# Reading an antibody interface, one mutation at a time

The target is the ABM domain-containing protein from Novosphingobium. The antibody covers a surface with three kinds of ground. Strands offer a greasy patch around Val7, Phe57 and Phe91, edged by the acids Glu55 and Glu93. Helices add small alanines (Ala61, Ala64, Ala68), the larger Ile26 and Ile79, and the polar Arg67 and His73. A loop contributes Pro86 and Met87.

Everything here, structures and outcomes alike, is computed by a model that judges the interface; nothing has been measured in a laboratory.

The prefixes H: and L: mark the antibody's heavy and light chains, numbered sequentially along each sequence; residues without a prefix belong to the target.

Target sequence: MAIGGLVRLVPKPGAEAELLERVRDIVEDVRGEPGNVVAYVLRDDANPDDVLMFELFADDAAIAAHRAAPHSHEKGPKIAALLAKPMESQFVETRESLG

Starting antibody: VH: EVKLVESGGGLVAPGGSLKLSCAASGFTFSKYIFSWVRQTPEKRLEWVAYIDNDGSQKYYPDTVKGRFTISRDNAKNTLYLQMSSLKSEDTAIYYCIRKVNGDQYWGQGTTLTVSS VL: DVLMTQTPLSLPVSLGDQASISCRSSQTEGSINWLASVEWYLQKPGQSPKLLIYRNTSRASGVPDRFSGSGSGTDFTLKISRVEAEDLGVYYCFQNSGEHLTFGGGTKLEIK

Modelled complex:
Amino acid sequence: MAIGGLVRLVPKPGAEAELLERVRDIVEDVRGEPGNVVAYVLRDDANPDDVLMFELFADDAAIAAHRAAPHSHEKGPKIAALLAKPMESQFVETRESLG
Amino acid sequence: EVKLVESGGGLVAPGGSLKLSCAASGFTFSKYIFSWVRQTPEKRLEWVAYIDNDGSQKYYPDTVKGRFTISRDNAKNTLYLQMSSLKSEDTAIYYCIRKVNGDQYWGQGTTLTVSS
Amino acid sequence: DVLMTQTPLSLPVSLGDQASISCRSSQTEGSINWLASVEWYLQKPGQSPKLLIYRNTSRASGVPDRFSGSGSGTDFTLKISRVEAEDLGVYYCFQNSGEHLTFGGGTKLEIK
């Protein structure tokens, strides 16, 4: 059973392209985390300037490591500075087994 | 039955040291992450330490960083909190906590009093 | 550092009332909260805290469905649809954001 979330990042006006670029960059680091199952950067068709991240992790320890990862501390503040509001997360968990 | 039993609390002078233990039984200890949380006399709850399942990741708030060390002995099913340079504001009931998803177990706590 | 501001500090109710408790995270500019989660706890006199809600909205095992959690970002709410005597005690919210693991100050739910 994997757990994770859908994260919405809303850019400040004029920061749309930079936000997307920085989120793509950090998602590559996230995919390298030992406990990451998947990570995607998604487009919301209804709000195309928003950036969505979909992430799944093997367990709670993987999420704790994700929150504390060096790339989270090193790259996170520049991403946060581009946001119009705090990021929003909806937690999810798989109903099916993942390999 | 899952059991967590804290021990090692007591009265300590400011600047002193103390090591807390949490003895665990009823589950596979090495598969779980643990935390220490303390409750002050004013009833505030404060997280003070986290350790992952193999002990490779440890985290602390700034208020205790450099003074407290969490550790575990997976062979003995025991969690530890080594505390040094103790201050009066460290006076609290200390709980060990096992977490997985929505399944949490808290011990009954052990009391540390730091007083002259 | 992030503060969890919990309101109200005291919430007097009659049995059967709906109760609502709020927590607000004081996220600093430039801080990031990757998959930050809020938990809600109830502590009855003489007991250790017990988990009610985790990951913002999920009820812990054995928690009645009259408890519900909601919110995201910086604003979170615990609702109790019909307060029973066993619900009395002190409620705490807690946010885990990796760098900031912070409890709210507590809300005492008590009989009017």
């Amino acid at each position: 059973m994997a757990i994770g979330g859908l994260v919405r990042l809303v850019p400040k006006p004029g920061a749309e392209a930079e936000l997307l670029e920085r989120v793509r960059d950090i998602v590559e680091d996230v995919r390298g985390e030992p406990g990451n199952v998947v990570a995607y950067v998604l487009r919301d068709d209804a709000n195309p300037d928003d950036v969505l991240m979909f992430e799944l992790f093997a367990d709670d320890a993987a999420i704790a490591a994700h929150r504390a990862a060096p790339h989270s501390h090193e790259k996170g503040p520049k991403i946060a500075a581009l946001l119009a509001k705090p990021m929003e997360s909806q937690f999810v968990e798989t109903r099916e087994s993942l390999g | 039955e899952v059991k967590l039993v804290e021990s090692g609390g007591g009265l300590v002078a400011p600047g002193g040291s103390l090591k807390l233990s949490c003895a665990a039984s009823g589950f596979t200890f090495s598969k779980y992450i643990f935390s220490w949380v303390r409750q002050t006399p004013e009833k505030r709850l404060e997280w003070v330490a986290y350790i992952d399942n193999d002990g490779s990741q440890k985290y602390y708030p700034d208020t205790v960083k450099g003074r407290f060390t969490i550790s575990r002995d997976n062979a003995k099913n025991t969690l530890y909190l080594q505390m040094s340079s103790l201050k009066s504001e460290d006076t609290a009931i200390y709980y060990c906590i096992r977490k997985v998803n929505g399944d949490q177990y808290w011990g009954q706590g052990t009391t540390l009093t730091v007083s002259s | 550092d992030v503060l969890m501001t919990q309101t109200p500090l005291s919430l007097p109710v009659s049995l059967g009332d709906q109760a609502s408790i709020s927590c607000r995270s004081s996220q600093t500019e430039g801080s990031i909260n990757w998959l930050a989660s809020v938990e809600w706890y109830l502590q009855k006199p003489g007991q250790s805290p017990k988990l009610l809600i985790y990951r913002n909205t999920s009820r812990a095992s054995g928690v009645p469905d009259r408890f519900s959690g909601s919110g995201s970002g910086t604003d979170f709410t615990l609702k109790i649809s019909r307060v029973e005597a066993e619900d009395l005690g002190v409620y705490y919210c807690f946010q885990n954001s990796g760098e900031h693991l912070t409890f709210g100050g507590g809300t005492k739910l008590e009989i009017k």

## L:glycine 30 to alanine with L:glycine 98 to methionine

Problem: Two light-chain glycines, one in CDR1 and one in CDR3, both gain side chains. Can the interface absorb them?

Solution: The pair is predicted to destabilize the complex strongly, so the parent sequence is unchanged. L:Gly30 lightly touches Pro77 and Ala80, and L:Gly98 lightly touches Arg67. Neither replacement settles into a placement the model trusts. Added bulk where glycine left room may be the trouble, though the two mutations cannot be separated.

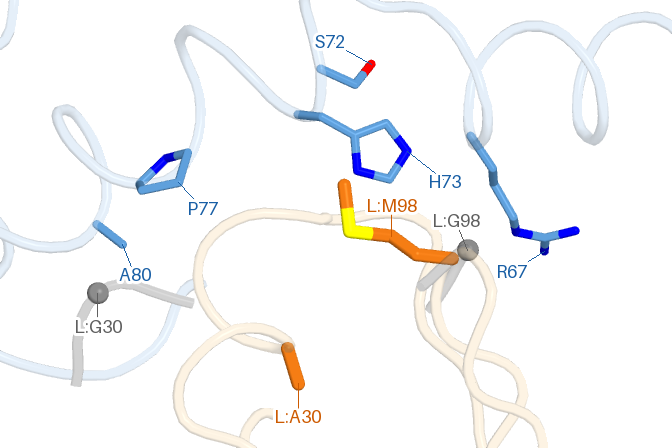
Close-up of L:glycine 98 to methionine and L:glycine 30 to alanine near Arg67, Ser72, His73, Pro77 and Ala80, with the old side chains gray, the new ones orange and the target blue. Here and below, any dashes link polar atoms that lie close in one sampled model; only those that persist from model to model count as bonds in the text.

## H:valine 100 to glutamate

Problem: A greasy residue in heavy-chain CDR3 becomes an acid. Does the complex notice?

Solution: Hardly: the mutation is predicted to be neutral, and the parent sequence stays. Valine makes only slight contact with Asp60, and glutamate does the same. Placing one acid near another might be expected to cost something, but contact this light probably limits the effect.

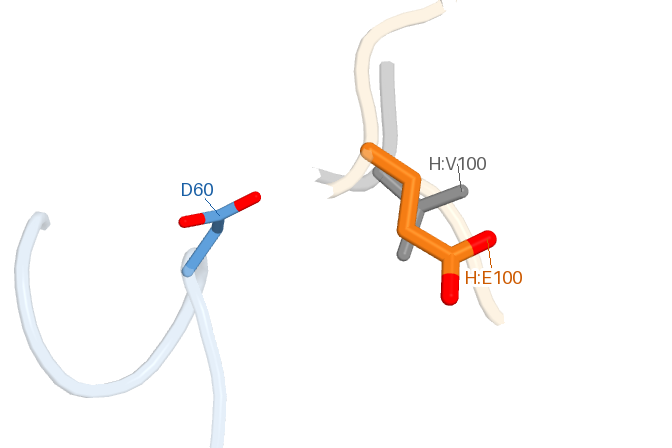
Close-up of H:valine 100 to glutamate near Asp60.

## H:tyrosine 50 to histidine

Problem: In heavy-chain CDR2, one aromatic ring replaces a larger one. Is histidine an adequate stand-in?

Solution: This candidate is computed to be unfavorable, and the parent sequence is kept. H:Tyr50 rests against Ala64 on a helix, while histidine finds no lasting contact with the target. A smaller, more polar ring is probably a poorer partner for an alanine surface.

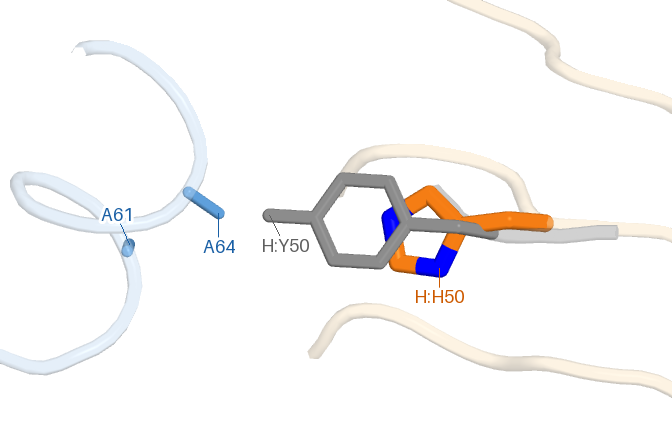
Close-up of H:tyrosine 50 to histidine near Ala61 and Ala64.

## L:leucine 35 to tryptophan

Problem: This CDR1 leucine faces the target's strands. Would a much larger aromatic side chain do better?

Solution: No; it is predicted to be deleterious, and leucine remains in the parent sequence. L:Leu35 sits against Gly5, Val7, Phe57 and Phe91, and its backbone hydrogen-bonds to Arg67. Tryptophan keeps all of that, adds Gly4, Glu55 and His66, and hydrogen-bonds to the last two. More contacts therefore accompany a worse prediction, perhaps because the larger side chain is costly to fit.

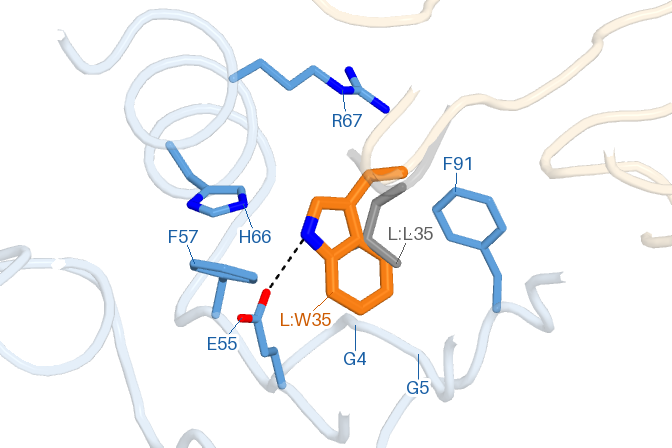
Close-up of L:leucine 35 to tryptophan near Gly4, Gly5, Glu55, Phe57, His66, Arg67 and Phe91.

## L:isoleucine 32 to valine with L:serine 97 to glutamate

Problem: A CDR1 side chain is trimmed slightly while a CDR3 serine becomes an acid. What is the combined effect?

Solution: Together they are predicted to destabilize the complex, and the parent sequence holds. L:Ile32 packs against Gly76, Ala80 and Met87; valine retains only Gly76. Position 97 touches Arg67 lightly before and after. Nearby, L:Trp34 gains Val7 as L:Leu35 loses it, and L:Thr74 leaves Pro86. Valine's smaller size may explain the lost packing, but glutamate's share is unknown.

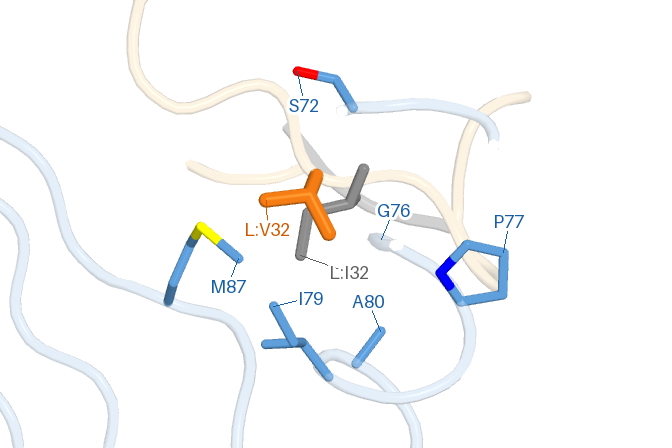
Close-up of L:isoleucine 32 to valine near Ser72, Gly76, Pro77, Ile79, Ala80 and Met87.

## L:arginine 55 to phenylalanine

Problem: In light-chain CDR2, a positive charge gives way to a greasy ring. Phe91 is close by, and so is Glu93. Which matters more?

Solution: The mutation is computed to be highly unfavorable, so arginine stays in the parent sequence. L:Arg55 both packs against Phe91 and forms a salt bridge with Glu93. The model cannot place phenylalanine with confidence. A neutral ring cannot pair with the acid, which probably accounts for part of the loss.

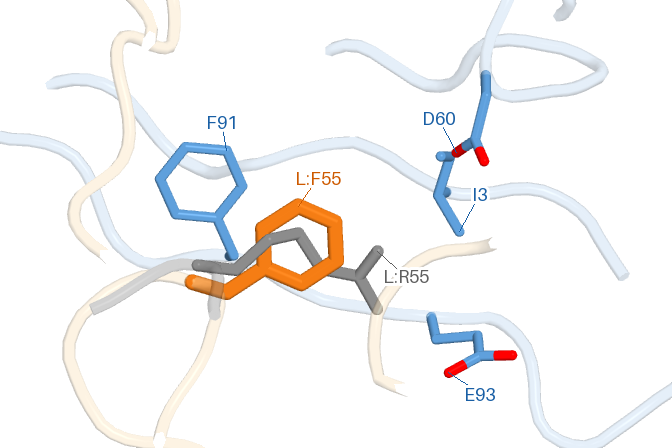
Close-up of L:arginine 55 to phenylalanine near Ile3, Asp60, Phe91 and Glu93.

## H:valine 100 to glutamate with L:asparagine 33 to isoleucine

Problem: The heavy-chain CDR3 acid returns, now joined by a greasy residue in light-chain CDR1. Does the partner change the result?

Solution: It appears to. The pair is predicted to stabilize the complex, and both mutations enter the parent sequence. H:Glu100 still only grazes Asp60, and L:Ile33 touches Met87 as lightly as asparagine did. The one listed gain is L:Glu99 packing against Ala68. Since the glutamate alone is neutral, the isoleucine, or the combination, probably matters; the contacts do not show how.

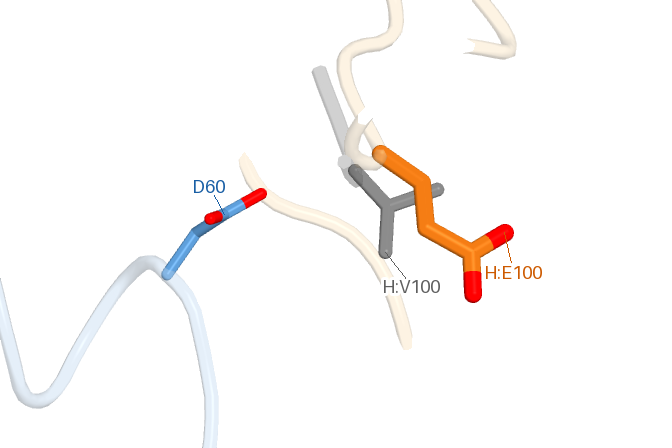
Close-up of H:valine 100 to glutamate near Asp60.

## L:isoleucine 32 to valine with L:glycine 98 to tryptophan

Problem: Valine is tried again in CDR1, this time beside a very large CDR3 side chain. Can tryptophan's new surface compensate for the trimming?

Solution: The candidate is predicted to be severely deleterious, and the parent sequence is unchanged. Valine holds Gly76 and gains Pro77 but gives up Ala80 and Met87. L:Trp98 does pack against Ala68 and His73, where glycine only brushed Arg67. Meanwhile L:Trp34 loses Ile79, and L:Leu35 loses Gly5 and Phe57. The bulk at 98 may disturb its neighbors, though the pair is not separated.

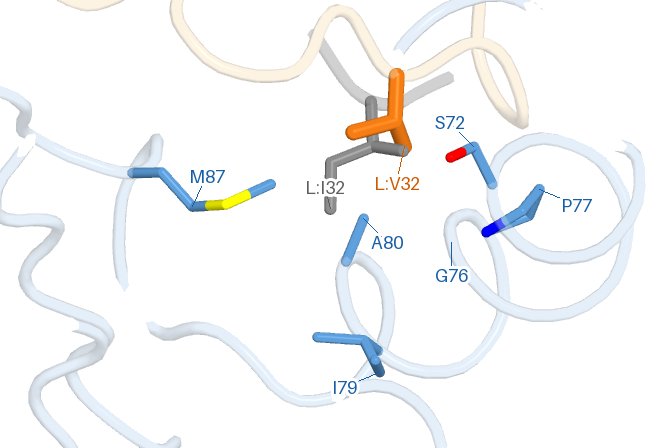
Close-up of L:isoleucine 32 to valine near Ser72, Gly76, Pro77, Ile79, Ala80 and Met87.

## L:asparagine 56 to tryptophan with L:serine 97 to glutamate

Problem: A large ring enters CDR2 near Phe91, and an acid enters CDR3. Is aromatic against aromatic a winning match?

Solution: Not in this candidate, which is predicted to destabilize the complex greatly; the parent sequence remains. L:Trp56 packs properly against Phe91, which asparagine merely grazes. L:Glu97, like the serine, has no steady contact. Elsewhere, L:Ile32 loses Ala80 and L:Glu99 loses Ala68. These small losses hardly explain so large a drop, and neither mutation can be blamed alone.

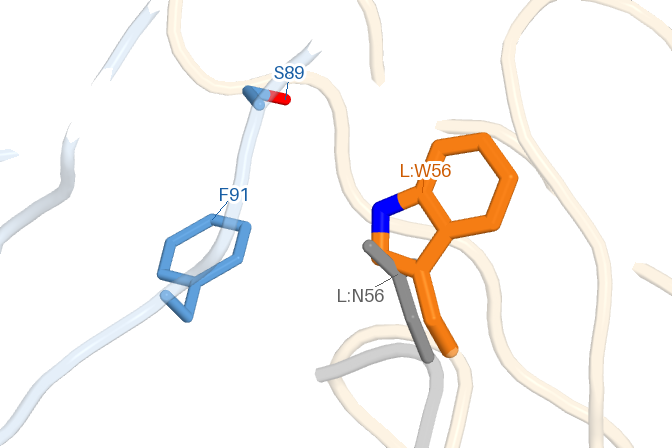
Close-up of L:asparagine 56 to tryptophan near Ser89 and Phe91.

## L:asparagine 96 to glutamate with L:glutamate 99 to leucine

Problem: Within CDR3, an acid appears at one position and disappears from another. Is the exchange even?

Solution: The swap is computed to be unfavorable, and the parent sequence is retained. L:Glu96 gains packing and a salt bridge with Arg67, which asparagine barely reached. L:Glu99 had packed against Ala68 and His73 and hydrogen-bonded to His73; leucine keeps only Ala68. L:Ser72 also gains a hydrogen bond to the backbone of Ser89. Leucine's inability to replace the polar link to His73 may outweigh these gains.

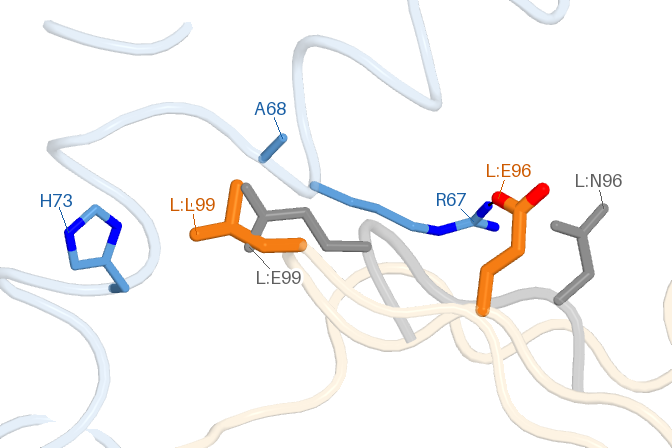
Close-up of L:glutamate 99 to leucine and L:asparagine 96 to glutamate near Arg67, Ala68 and His73.

## L:asparagine 56 to histidine

Problem: A smaller ring than tryptophan now stands alone at this CDR2 position. Does the gentler change suit Phe91?

Solution: It is predicted to be deleterious, so asparagine stays in the parent sequence. Histidine packs against Phe91 more fully than asparagine. L:Ser72 gains a backbone-to-backbone hydrogen bond with Ser89, and L:Asn96 gains one to Arg67. Every listed change is a gain, so the contacts do not explain the result.

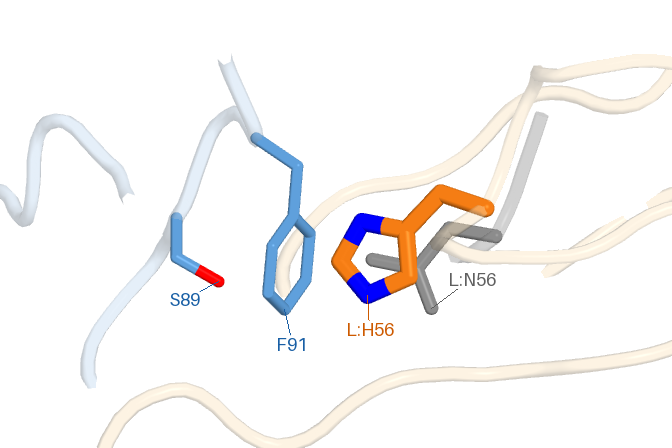
Close-up of L:asparagine 56 to histidine near Ser89 and Phe91.

## L:leucine 101 to serine

Problem: This CDR3 residue has no steady contact with the target. Can making it small and polar matter at all?

Solution: Yes: the mutation is computed to be favorable, and serine joins the parent sequence. Position 101 remains out of contact, yet others shift. H:Tyr59 gains Ala64, and L:Trp34 gains His66 and Ser72, while L:Leu35 loses Gly5 and L:Glu99 loses Ala68. Any benefit is presumably indirect, and the contacts do not reveal its route.

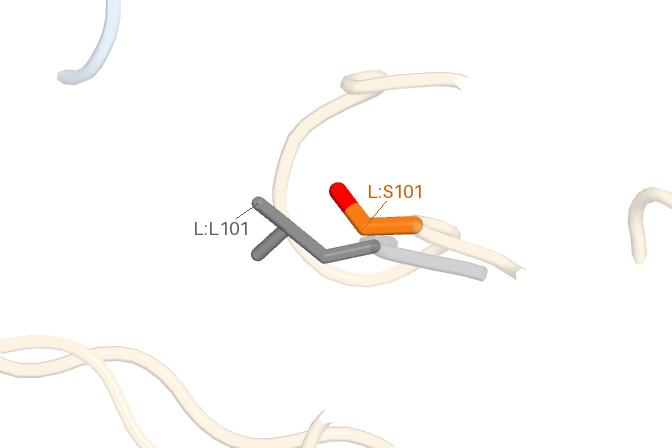
Close-up of L:leucine 101 to serine, with no target residue close enough to be drawn.

## L:isoleucine 32 to tyrosine

Problem: Instead of being trimmed, this CDR1 residue now becomes a larger ring with a hydroxyl. Is that an improvement?

Solution: The change is predicted to be neutral, leaving isoleucine in the parent sequence. Tyrosine keeps Gly76, gives up Ala80 and Met87, and takes on Ser72 and His73, including a hydrogen bond to His73. The polar gain may roughly offset the lost greasy packing.

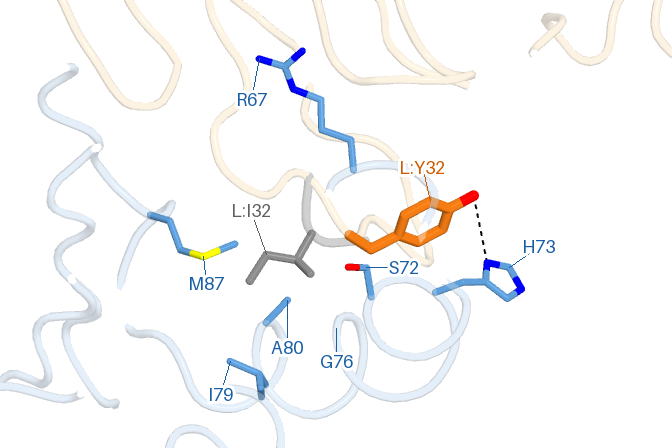
Close-up of L:isoleucine 32 to tyrosine near Arg67, Ser72, His73, Gly76, Ile79, Ala80 and Met87.

## L:leucine 35 to arginine with L:serine 97 to glycine

Problem: A positive charge replaces the CDR1 leucine, with Glu55 within reach, while CDR3 loses a small side chain. Does a new charge pair pay its way?

Solution: Apparently not; the candidate is predicted to destabilize the complex, and the parent sequence stands. L:Arg35 forms the salt bridge with Glu55, packs against Val7 and His66, and keeps the backbone hydrogen bond to Arg67. It loses Phe57 and Phe91. Position 97 barely changes its light touch on Arg67. Around them, L:Trp34 and L:Ser37 gain hydrogen bonds to His66 and Arg67, but L:Trp34 loses its backbone bond to Arg67. A charged side chain is probably a poor substitute on greasy ground.

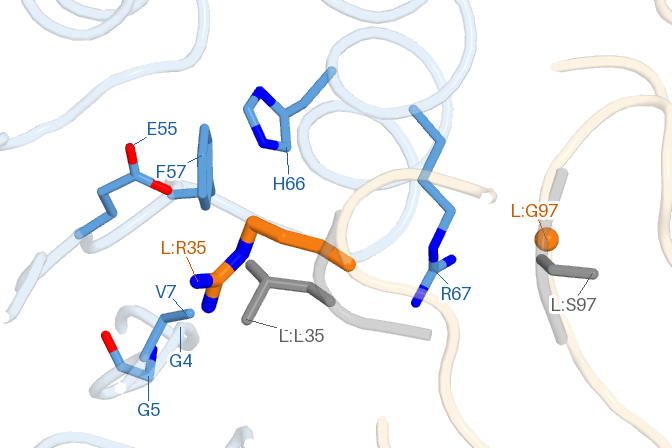
Close-up of L:leucine 35 to arginine and L:serine 97 to glycine near Gly4, Gly5, Val7, Glu55, Phe57, His66 and Arg67.

## L:isoleucine 32 to tyrosine with L:tryptophan 34 to phenylalanine

Problem: The CDR1 tyrosine returns, and a neighboring tryptophan shrinks to phenylalanine. Does the smaller ring give up too much?

Solution: The pair is predicted to be beneficial, and both mutations enter the parent sequence. L:Tyr32 packs against Ser72, His73, Gly76 and Pro77 and hydrogen-bonds to His73. L:Phe34 keeps Ile26, Met53, His66, Ile79 and Met87 but loses Ser72 and the backbone bond to Arg67. L:Ile33 gains Arg67, and L:Leu35 gains Gly4 and Gly5. As the tyrosine alone is neutral, the phenylalanine or the pairing probably matters; a smaller ring that still fills the greasy pocket may fit more easily.

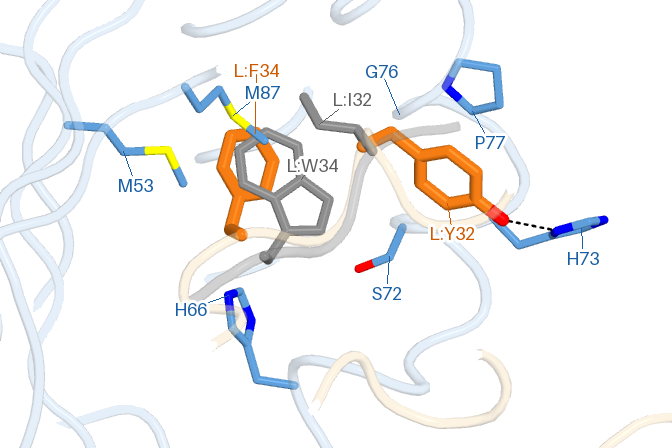
Close-up of L:tryptophan 34 to phenylalanine and L:isoleucine 32 to tyrosine near Met53, His66, Ser72, His73, Gly76, Pro77 and Met87.

## The best design

The overall best is this last parent sequence, carrying H:Glu100, L:Tyr32, L:Ile33, L:Phe34 and L:Ser101. It is predicted to be far more favorable than the starting antibody, with a confidently modelled interface.

Final antibody: VH: EVKLVESGGGLVAPGGSLKLSCAASGFTFSKYIFSWVRQTPEKRLEWVAYIDNDGSQKYYPDTVKGRFTISRDNAKNTLYLQMSSLKSEDTAIYYCIRKENGDQYWGQGTTLTVSS VL: DVLMTQTPLSLPVSLGDQASISCRSSQTEGSYIFLASVEWYLQKPGQSPKLLIYRNTSRASGVPDRFSGSGSGTDFTLKISRVEAEDLGVYYCFQNSGEHSTFGGGTKLEIK

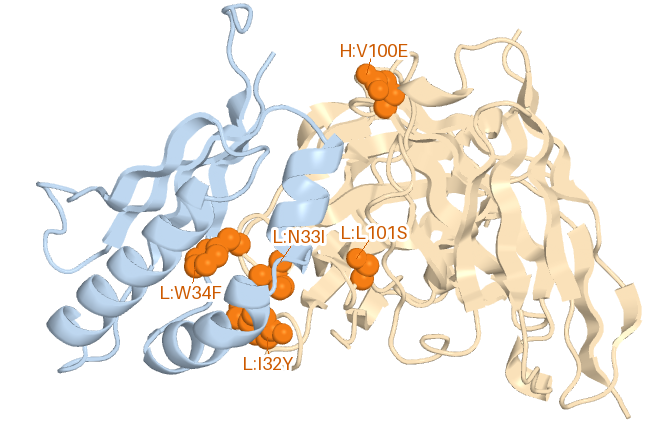
The whole final complex, with the target pale blue, the antibody pale orange and the side chains that differ from the start shown as orange spheres.

## What this target wants from a binder

The predictions favor a light-chain CDR1 that does most of the work. Position L:35 wants a medium-sized greasy side chain against Val7, Phe57 and Phe91: tryptophan fares worse alone, and arginine fares worse in a pair. At L:34, an aromatic ring should fill the pocket around Ile26, Met53 and Met87; phenylalanine looks promising, though it is tested only alongside L:Tyr32. Tyrosine is tolerated at L:32 and reaches His73, whereas valine appears only in losing pairs. Isoleucine at L:33 is likewise supported only in combination.

Around this core, keep L:Arg55 for Glu93 and Phe91, and H:Tyr50 for Ala64. Keep L:Asn56 too, since both rings tried there do worse despite touching Phe91 more. Be wary of bulk at L:98, where both larger residues sit in strongly unfavorable pairs, and of removing the acid at L:99, though that evidence also comes from a pair.

Finally, count contacts with caution. Several candidates gain them and are still predicted to be worse, while L:Ser101 helps without touching the target at all.